Substitutions in a nanobody designed against a Pseudomonas antibiotic biosynthesis monooxygenase

Target monooxygenase sequence: MTLSPTFTSLASLRARNGRSEELGERLLALVEPARRIEGCISHEVLRAPDDPDLWLLQGCWANQAALEHYCDGTCGQCLADVLQGTLVLEARYFTDHA

Starting nanobody (VHH) sequence: EVQLVESGGGLVQPGGSLRLSCAASGFTYSPLQYGWFRQAPGQEREFVALILMGGSYTDYSDSAKGRFTISRDNAKNTVYLQMNSLKPEDTGVYFCAASSVWRPDDPDEADFYWGQGTQVTVSS

The two are predicted to dock like this:
Amino acid sequence: MTLSPTFTSLASLRARNGRSEELGERLLALVEPARRIEGCISHEVLRAPDDPDLWLLQGCWANQAALEHYCDGTCGQCLADVLQGTLVLEARYFTDHA
Amino acid sequence: EVQLVESGGGLVQPGGSLRLSCAASGFTYSPLQYGWFRQAPGQEREFVALILMGGSYTDYSDSAKGRFTISRDNAKNTVYLQMNSLKPEDTGVYFCAASSVWRPDDPDEADFYWGQGTQVTVSS
């Protein structure tokens, strides 16, 4: 029986000038690998409706271990690779209860 | 509340080694990045090393490259700085820092939580 609330992850990524479409493509490539993690309820990429340079990575996880696996495993490395490249001006990572 | 507590500083001879530890608490989940910074008396705080989530990406100041290694243990919410081949110019207070913000072109110390610092003194 599951009584605890789900765990969420949210990252916002702001594209550098002129790089938003490429950023979106890189982020979309992360979706299927993240969804394969045991305990992933959902994982999706959204473009902010009022800000074409702002992208959101949203995840919903069944337990803390699944979220940690996402953050610390292959998906976390892939996200770090996107961050250290030339596409991202700014990123924020938000976690449940932070 | 978020707290970062450094340890492992001390007095060491030139050429020696120290391992600094930083215990983090009060984060619900691991921060996006950890960093080490240092400050000599009368100087501005300067970047030493950083490590991003996932643990594979690290970056170092020119003075730290090849001598210092940052690592993290997310299970213990702890970050380490292994310092080898220490020199007198490495003397200073070393601060652990953590952030959920990545802004590579315009880093802002205000985006970080900071520890109290641990003293490293390299002297013959």

The site comprised a helical face of the target, including Cys71, Gln77, Ala80, Leu83 and Gln84, and a strand running from Leu89 to Thr95. In the starting design, the nanobody's CDR2 lay against the helical face and CDR1 touched the end of the strand. CDR3 paired with the strand's backbone and formed salt bridges to target Glu90 and Arg16.

All structures and effects on binding were computed, not measured. Residues are numbered sequentially along each chain, not by an antibody scheme. Every substitution was made in the binder, and each step was built on and compared with the template, meaning the best design up to that point.

Step 1 was W102S/D105Y. In CDR3, Trp102 rested on target Leu83, hydrogen-bonded to its backbone and paired main chains with target Ala91, while Asp105 formed the salt bridge to target Arg16. The pair was predicted to diminish binding and was dropped. The variant could not be placed reliably. Losing either the buried ring or the charge could have been responsible.

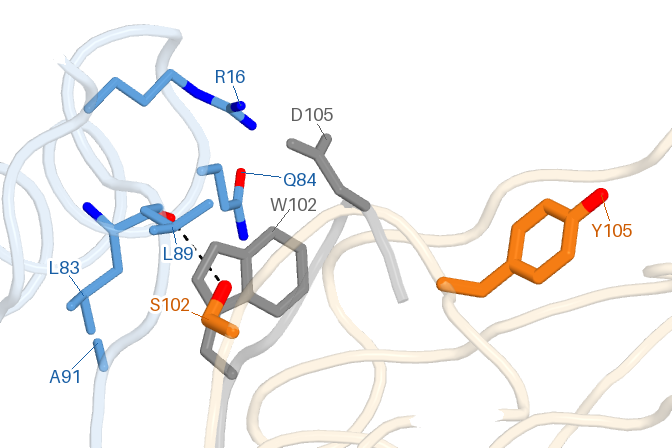
W102S/D105Y near target Arg16, Leu83 and Ala91, with old side chains in gray, new ones in orange and target residues in blue. Throughout, dashed lines are the polar contacts of just the one model drawn; the text follows the consensus of the predictions, so the two can differ.

Step 2 introduced G54Y in CDR2, where the glycine shared a backbone hydrogen bond with target Cys71. The modelled interaction got stronger, and the variant became the template. The tyrosine lay against target Cys71, Gly76, Leu79, Ala80, Leu83 and Tyr93, probably filling a largely nonpolar hollow. Binder Gly55 took over the backbone bond, and binder Arg72 gained a salt bridge to target Asp72.

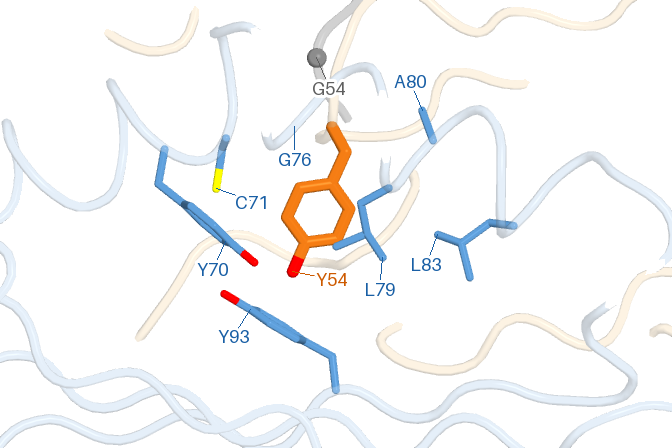
G54Y with target Cys71, Gly76, Leu79, Ala80, Leu83 and Tyr93.

Step 3, W102Y, replaced the tryptophan that contacted and hydrogen-bonded to target Leu83 and Ala91. It was expected to hurt and was not kept. No dependable pose emerged, but a tyrosine may reproduce neither the breadth of the indole nor the position of its hydrogen-bond donor.

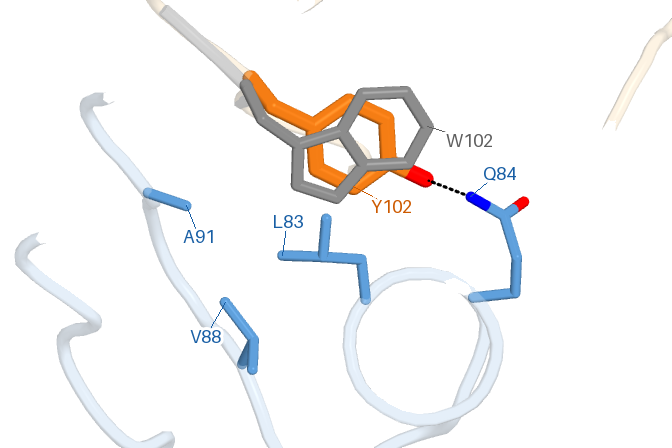
W102Y with target Leu83, Gln84, Val88 and Ala91.

In step 4, Y29L changed a CDR1 tyrosine lying on target Thr95 and Asp96. This was predicted to boost binding and was carried forward. Leucine kept only the Thr95 contact, so the contacts did not explain the gain.

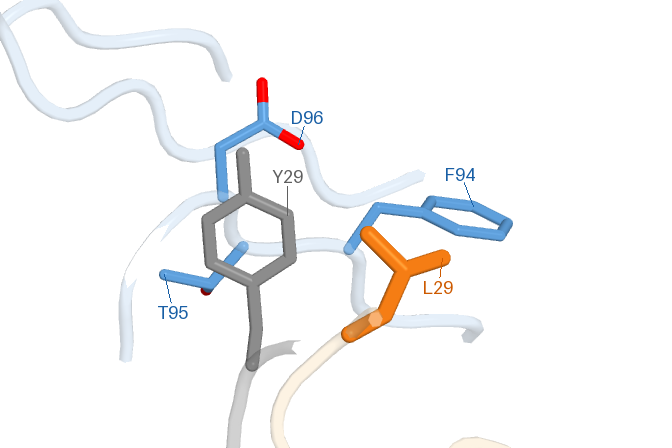
Y29L near target Phe94, Thr95 and Asp96, with the old binder laid onto the new pose.

Step 5 was V101I/W102Y. Binder Val101 leaned on target Arg92, and Trp102 engaged target Leu83 and Ala91. The modelled interaction got much weaker, and the template stood. Both new residues kept those partners, but the hydrogen bond to the Leu83 backbone disappeared, as did the contact of binder Leu52 with Leu83. A looser fit around that target leucine was a plausible cause.

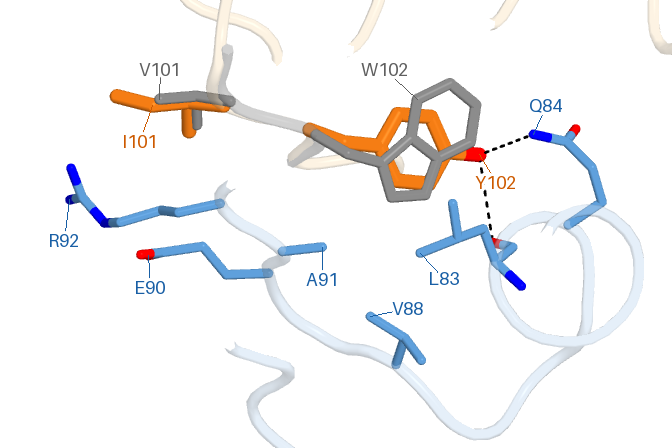
V101I/W102Y with target Leu83, Glu90, Ala91 and Arg92.

Step 6, Y54G/W102Y, removed the ring lying on target Gly76, Leu79, Ala80 and Tyr93 and exchanged the tryptophan on target Leu83. The combination was expected to hurt and was set aside. Gly54 only grazed target Gln77, and Tyr102 lacked the hydrogen bond to Leu83. Binder Met53 gained contact with target Cys71 and Tyr93, but binder Leu52 left target Ala80 and Leu83, so the rearrangement apparently did not cover the losses.

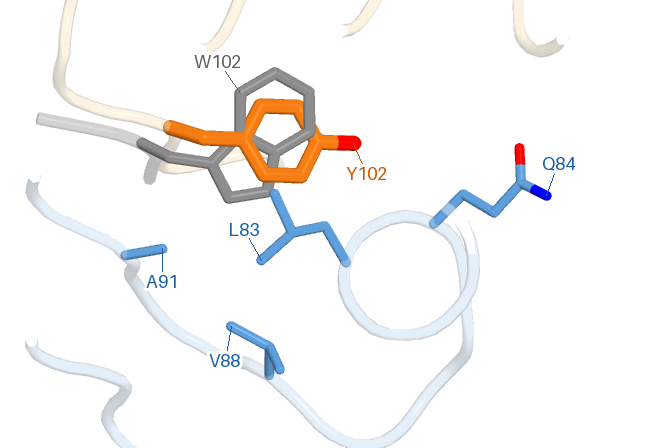
W102Y from step 6 with target Leu83, Gln84, Val88 and Ala91.

Step 7 applied W102Y alone to the Leu29 template, whose tryptophan still held target Leu83 and Ala91. Predicted binding diminished, and Trp102 stayed. The tyrosine preserved the packing and strand pairing but not the bond to the Leu83 backbone, a likely cost, and binder Leu29 slipped off target Thr95. The larger drop in step 5 suggested that V101I carried an added penalty in this background.

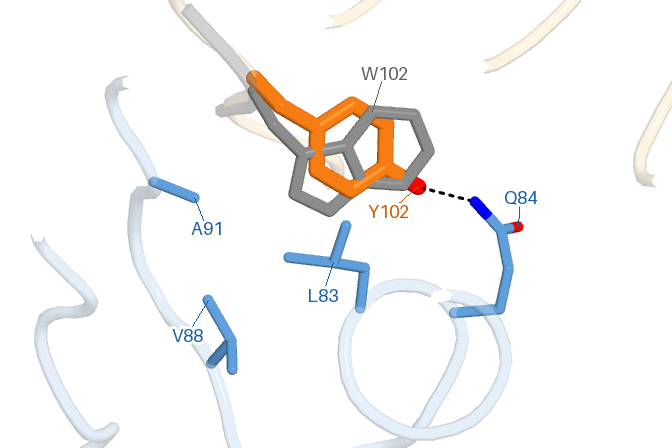
W102Y from step 7 with target Leu83, Gln84, Val88 and Ala91.

Step 8 made R103I in CDR3. The arginine formed a salt bridge with target Glu90 but also sat near the like charge of target Arg92. The modelled interaction got weaker, so the substitution was discarded. Isoleucine scarcely reached target Leu89 and Glu90, suggesting that the salt bridge had been worth more than any relief from repulsion.

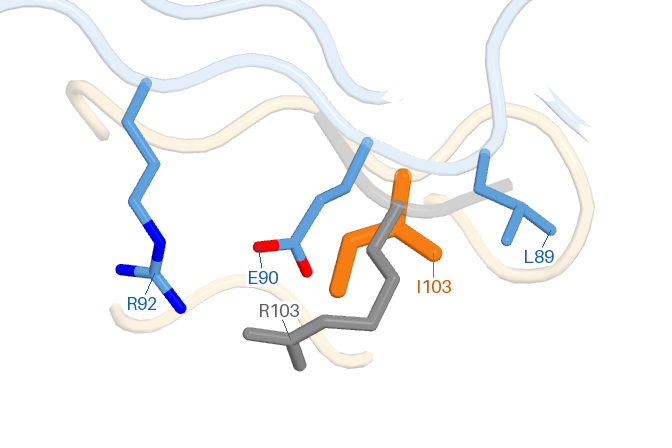
R103I with target Leu89, Glu90 and Arg92.

Step 9, P31I/Y57S/W102Y, altered all three CDRs. Binder Pro31 had no consistent partner, Tyr57 lay on target Gln84, and Trp102 engaged target Leu83 and Ala91. Together the substitutions were predicted to boost binding, and all entered the template. Ser57 hydrogen-bonded to target Gln77 and Gln84, Ile31 brushed target Tyr93, and Tyr102 kept the packing and strand pairing. Binder Phe27 and Ser30 also gained contacts with target Thr95, and binder Leu29 with target Gln64. Because W102Y alone had been unfavorable, the gain probably came from the serine's polar bonds, a resettled CDR1, or both.

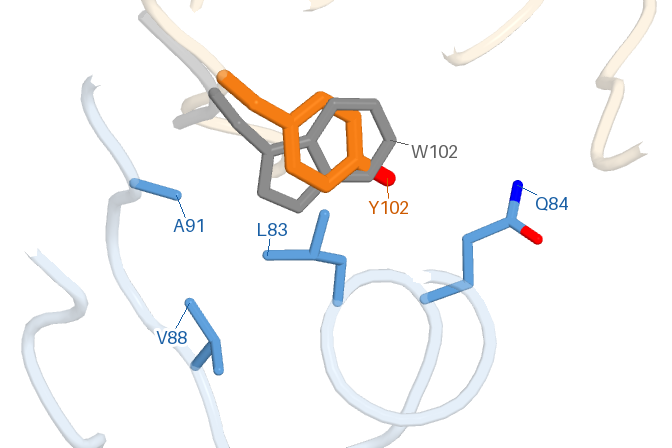
W102Y from step 9 with target Leu83, Gln84, Val88 and Ala91.

In step 10, L52Q replaced a CDR2 leucine nestled against target Ala80, Leu83 and Gln84. It was expected to hurt badly, and leucine was retained. Glutamine made no lasting contact, and binder Gly55 lost its backbone bond to target Cys71. Although binder Tyr102 gained a hydrogen bond to target Leu83, a polar amide seemed a poor match for this mostly nonpolar patch.

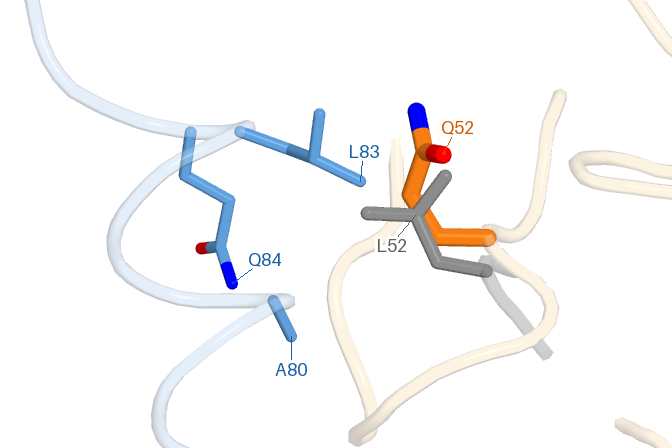
L52Q with target Ala80, Leu83 and Gln84.

Step 11 was G55M/D105S. Binder Gly55 was bonded through its backbone to target Cys71, and Asp105 paired with target Arg16. Predicted binding diminished sharply, and neither substitution was kept. The complex had no well-defined arrangement. Crowding in CDR2 and loss of the salt bridge were both possible causes and could not be separated.

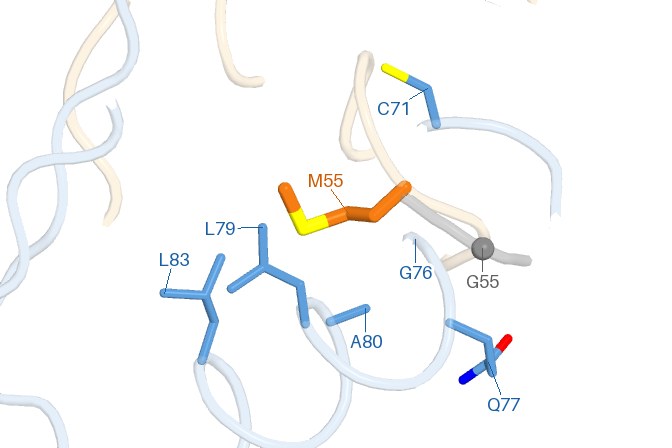
G55M with target Cys71, Gly76, Gln77 and Ala80.

Step 12, G55K, changed only the glycine bonded to target Cys71. The modelled interaction got weaker, leaving the template as it was. Lysine found no stable partner, and binder Tyr54 came away from target Tyr70, Leu79 and Tyr93. The loop may have needed the small size or backbone freedom of glycine to seat the neighboring residue.

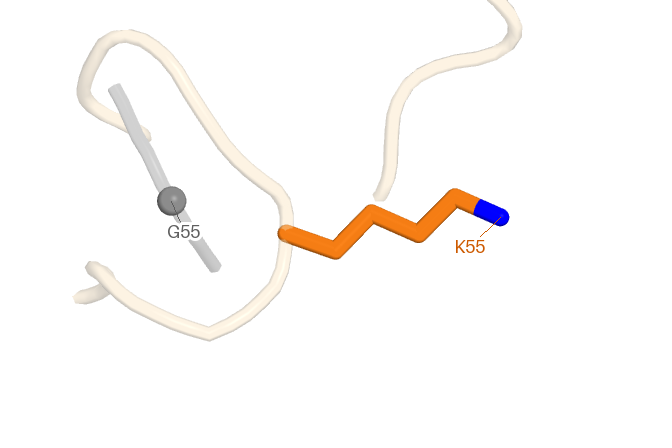
G55K, with the old binder laid onto the new pose and no target residue near enough to be drawn.

Step 13 introduced L29S where the leucine now touched target Phe7, Gln64 and Thr95. This was expected to hurt and was not adopted. Serine made only glancing contact with target Tyr93 and Thr95. Hydrogen bonds from binder Ser30 to target Thr95 and from binder Ser56 to target Gln77 were also lost, which may have contributed.

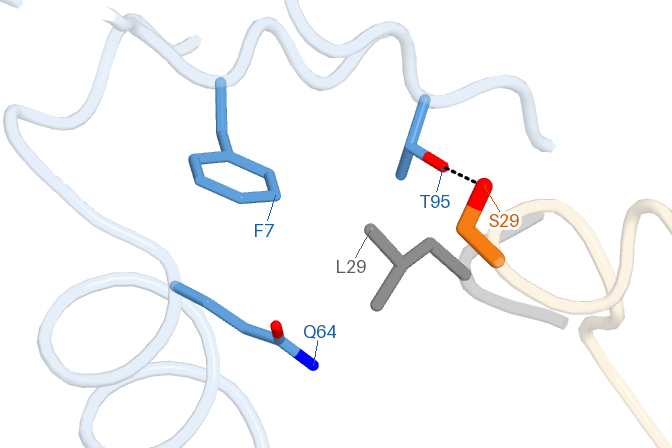
L29S with target Phe7, Gln64 and Thr95.

Step 14, L29G, removed the same side chain from target Phe7, Gln64 and Thr95 altogether. Predicted binding was essentially unchanged, and the template kept Leu29. Glycine skimmed target Tyr93, Thr95, His97 and Ala98, while binder Tyr54 gained contact with target Leu83. Lost leucine packing was therefore unlikely to explain the serine result by itself, and glycine perhaps let the loop adjust.

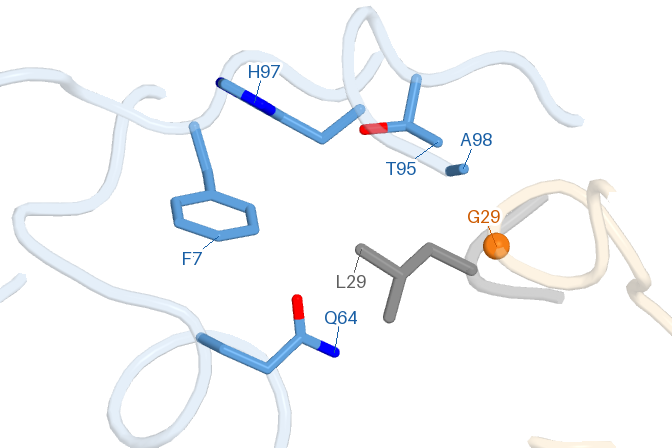
L29G with target Phe7, Gln64, Thr95, His97 and Ala98.

Step 15 was S30V/Y102T/P104M. Binder Ser30 hydrogen-bonded to target Thr95, Tyr102 engaged target Leu83 and Ala91, and Pro104 lay at the fringe of target Arg16, Val88 and Leu89. The modelled interaction got far weaker, and the set was rejected. With no trustworthy pose, the cause was uncertain, though losing the serine hydroxyl or the aromatic ring offered a ready explanation.

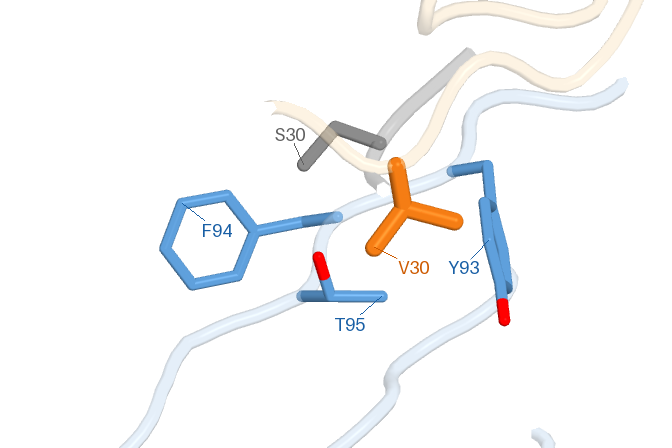
S30V near target Tyr93, Phe94 and Thr95, with the variant laid onto the earlier design's pose.

Step 16 combined Y54G/V101I. Binder Tyr54 contacted target Tyr70, Cys71, Gly76, Leu79 and Ala80 and both touched and hydrogen-bonded to target Tyr93, while Val101 lay on target Arg92. The pair was expected to help and was taken into the template. Ile101 stayed on Arg92, and Gly54 made only faint contacts. Binder Met53 gained contact with target Cys71, binder Leu32 with target Leu83 and binder Leu29 with target Glu68, although binder Leu52 lost some packing. This repacking may have made the ring dispensable. Neither substitution could be credited alone, and both had appeared in unfavorable pairs, so their value probably depended on the background.

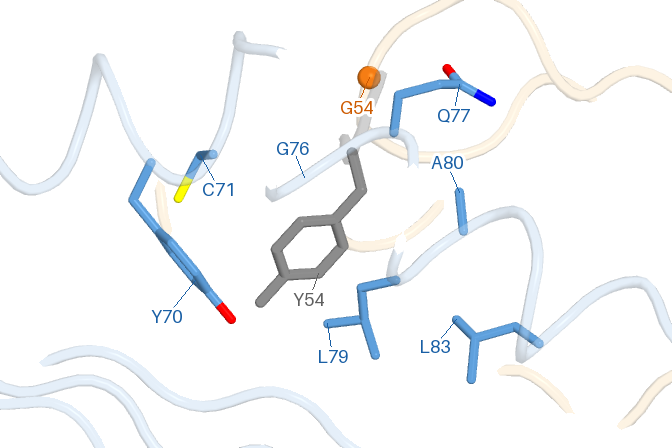
Y54G with target Tyr70, Cys71, Gly76, Leu79 and Ala80.

Step 17 made L29R/D59L/I101D. Binder Leu29 lay against target Gln64, Leu67 and Glu68, Asp59 just reached target Gln84, and Ile101 rested on target Arg92. The set was predicted to diminish binding greatly and was dropped. The variant had no reliable placement. Charges at two packing positions may have been costly to bury, even with opposite charges nearby, but no single cause was isolated.

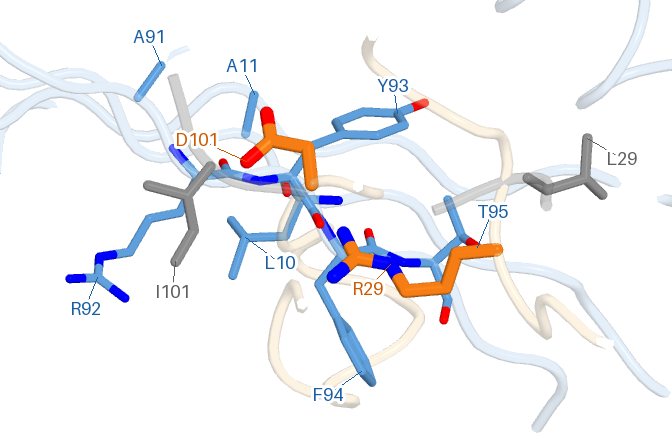
L29R/I101D near target Ala91, Arg92, Tyr93 and Thr95, with the variant laid onto the earlier design's pose.

Step 18, D108I, changed a CDR3 aspartate with no regular target contact. The modelled interaction stayed about level, and the template was retained. Isoleucine likewise had no partner, consistent with a position outside the interface, although hydrogen bonds from binder Gly55 to target Gln77 and from binder Ser57 to target Gln84 lapsed.

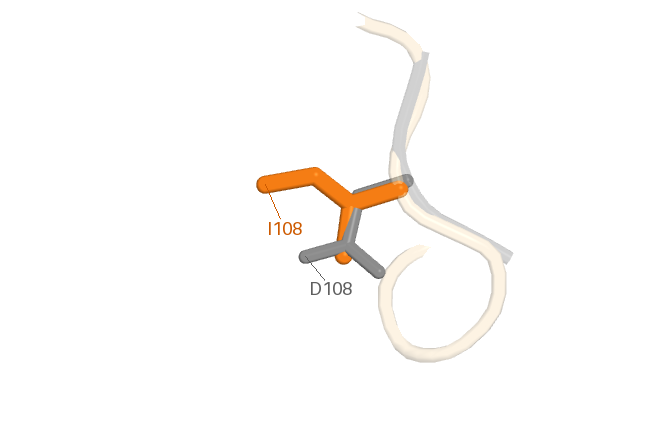
D108I, with no target residue near enough to be drawn.

The best design was the template from step 16. It carried Y29L/P31I/Y57S/V101I/W102Y, with position 54 back at glycine. Its interface was modelled with confidence, and its predicted binding was far stronger than that of the starting design.

Final nanobody sequence: EVQLVESGGGLVQPGGSLRLSCAASGFTLSILQYGWFRQAPGQEREFVALILMGGSSTDYSDSAKGRFTISRDNAKNTVYLQMNSLKPEDTGVYFCAASSIYRPDDPDEADFYWGQGTQVTVSS

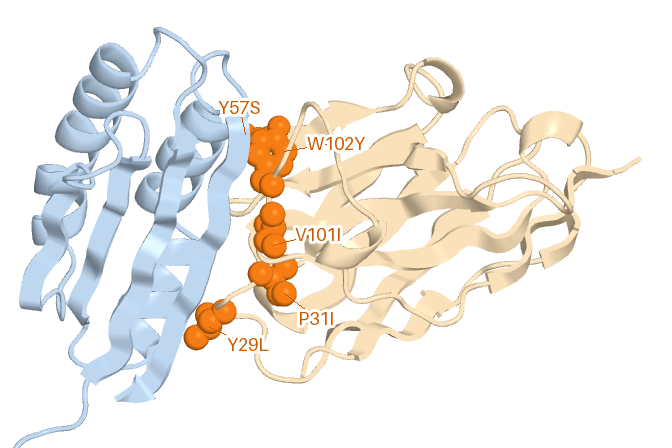
The final complex, with the target in pale blue, the binder in pale orange and side chains that differ from the start as orange spheres.

Along the target strand, the predictions favored backbone pairing of binder Ser100 and residue 102 with target Tyr93 and Ala91. Position 102 appeared to need an aromatic ring on target Leu83: tryptophan was preferred in direct comparisons, and tyrosine was accepted only alongside other substitutions. The favored designs had valine or isoleucine at 101 against target Arg92, and arginine at 103 opposite target Glu90. They also kept binder Asp105 opposite target Arg16, although its contribution was never isolated.

On the helical face, the predictions favored nonpolar binder Leu52 on target Ala80 and glycine at 55. The best design also placed binder Met53 against target Cys71 and a small hydrogen-bonding residue at 57 among target Gln77, Asp81 and Gln84. Position 54 took tyrosine or glycine, depending on the background. In CDR1, leucine at 29 was preferred to tyrosine or serine, with glycine about equal, and the best design had Ser30 bonded to target Thr95 and Leu32 against target Leu83, Ala91 and Tyr93.

The predictions argued against a polar residue at 52, a long side chain at 55 and loss of the positive charge at 103. With less certainty, because these were seen only in combinations, they also disfavored small residues at 102, removal of the acid at 105, and charges at 29 and 101.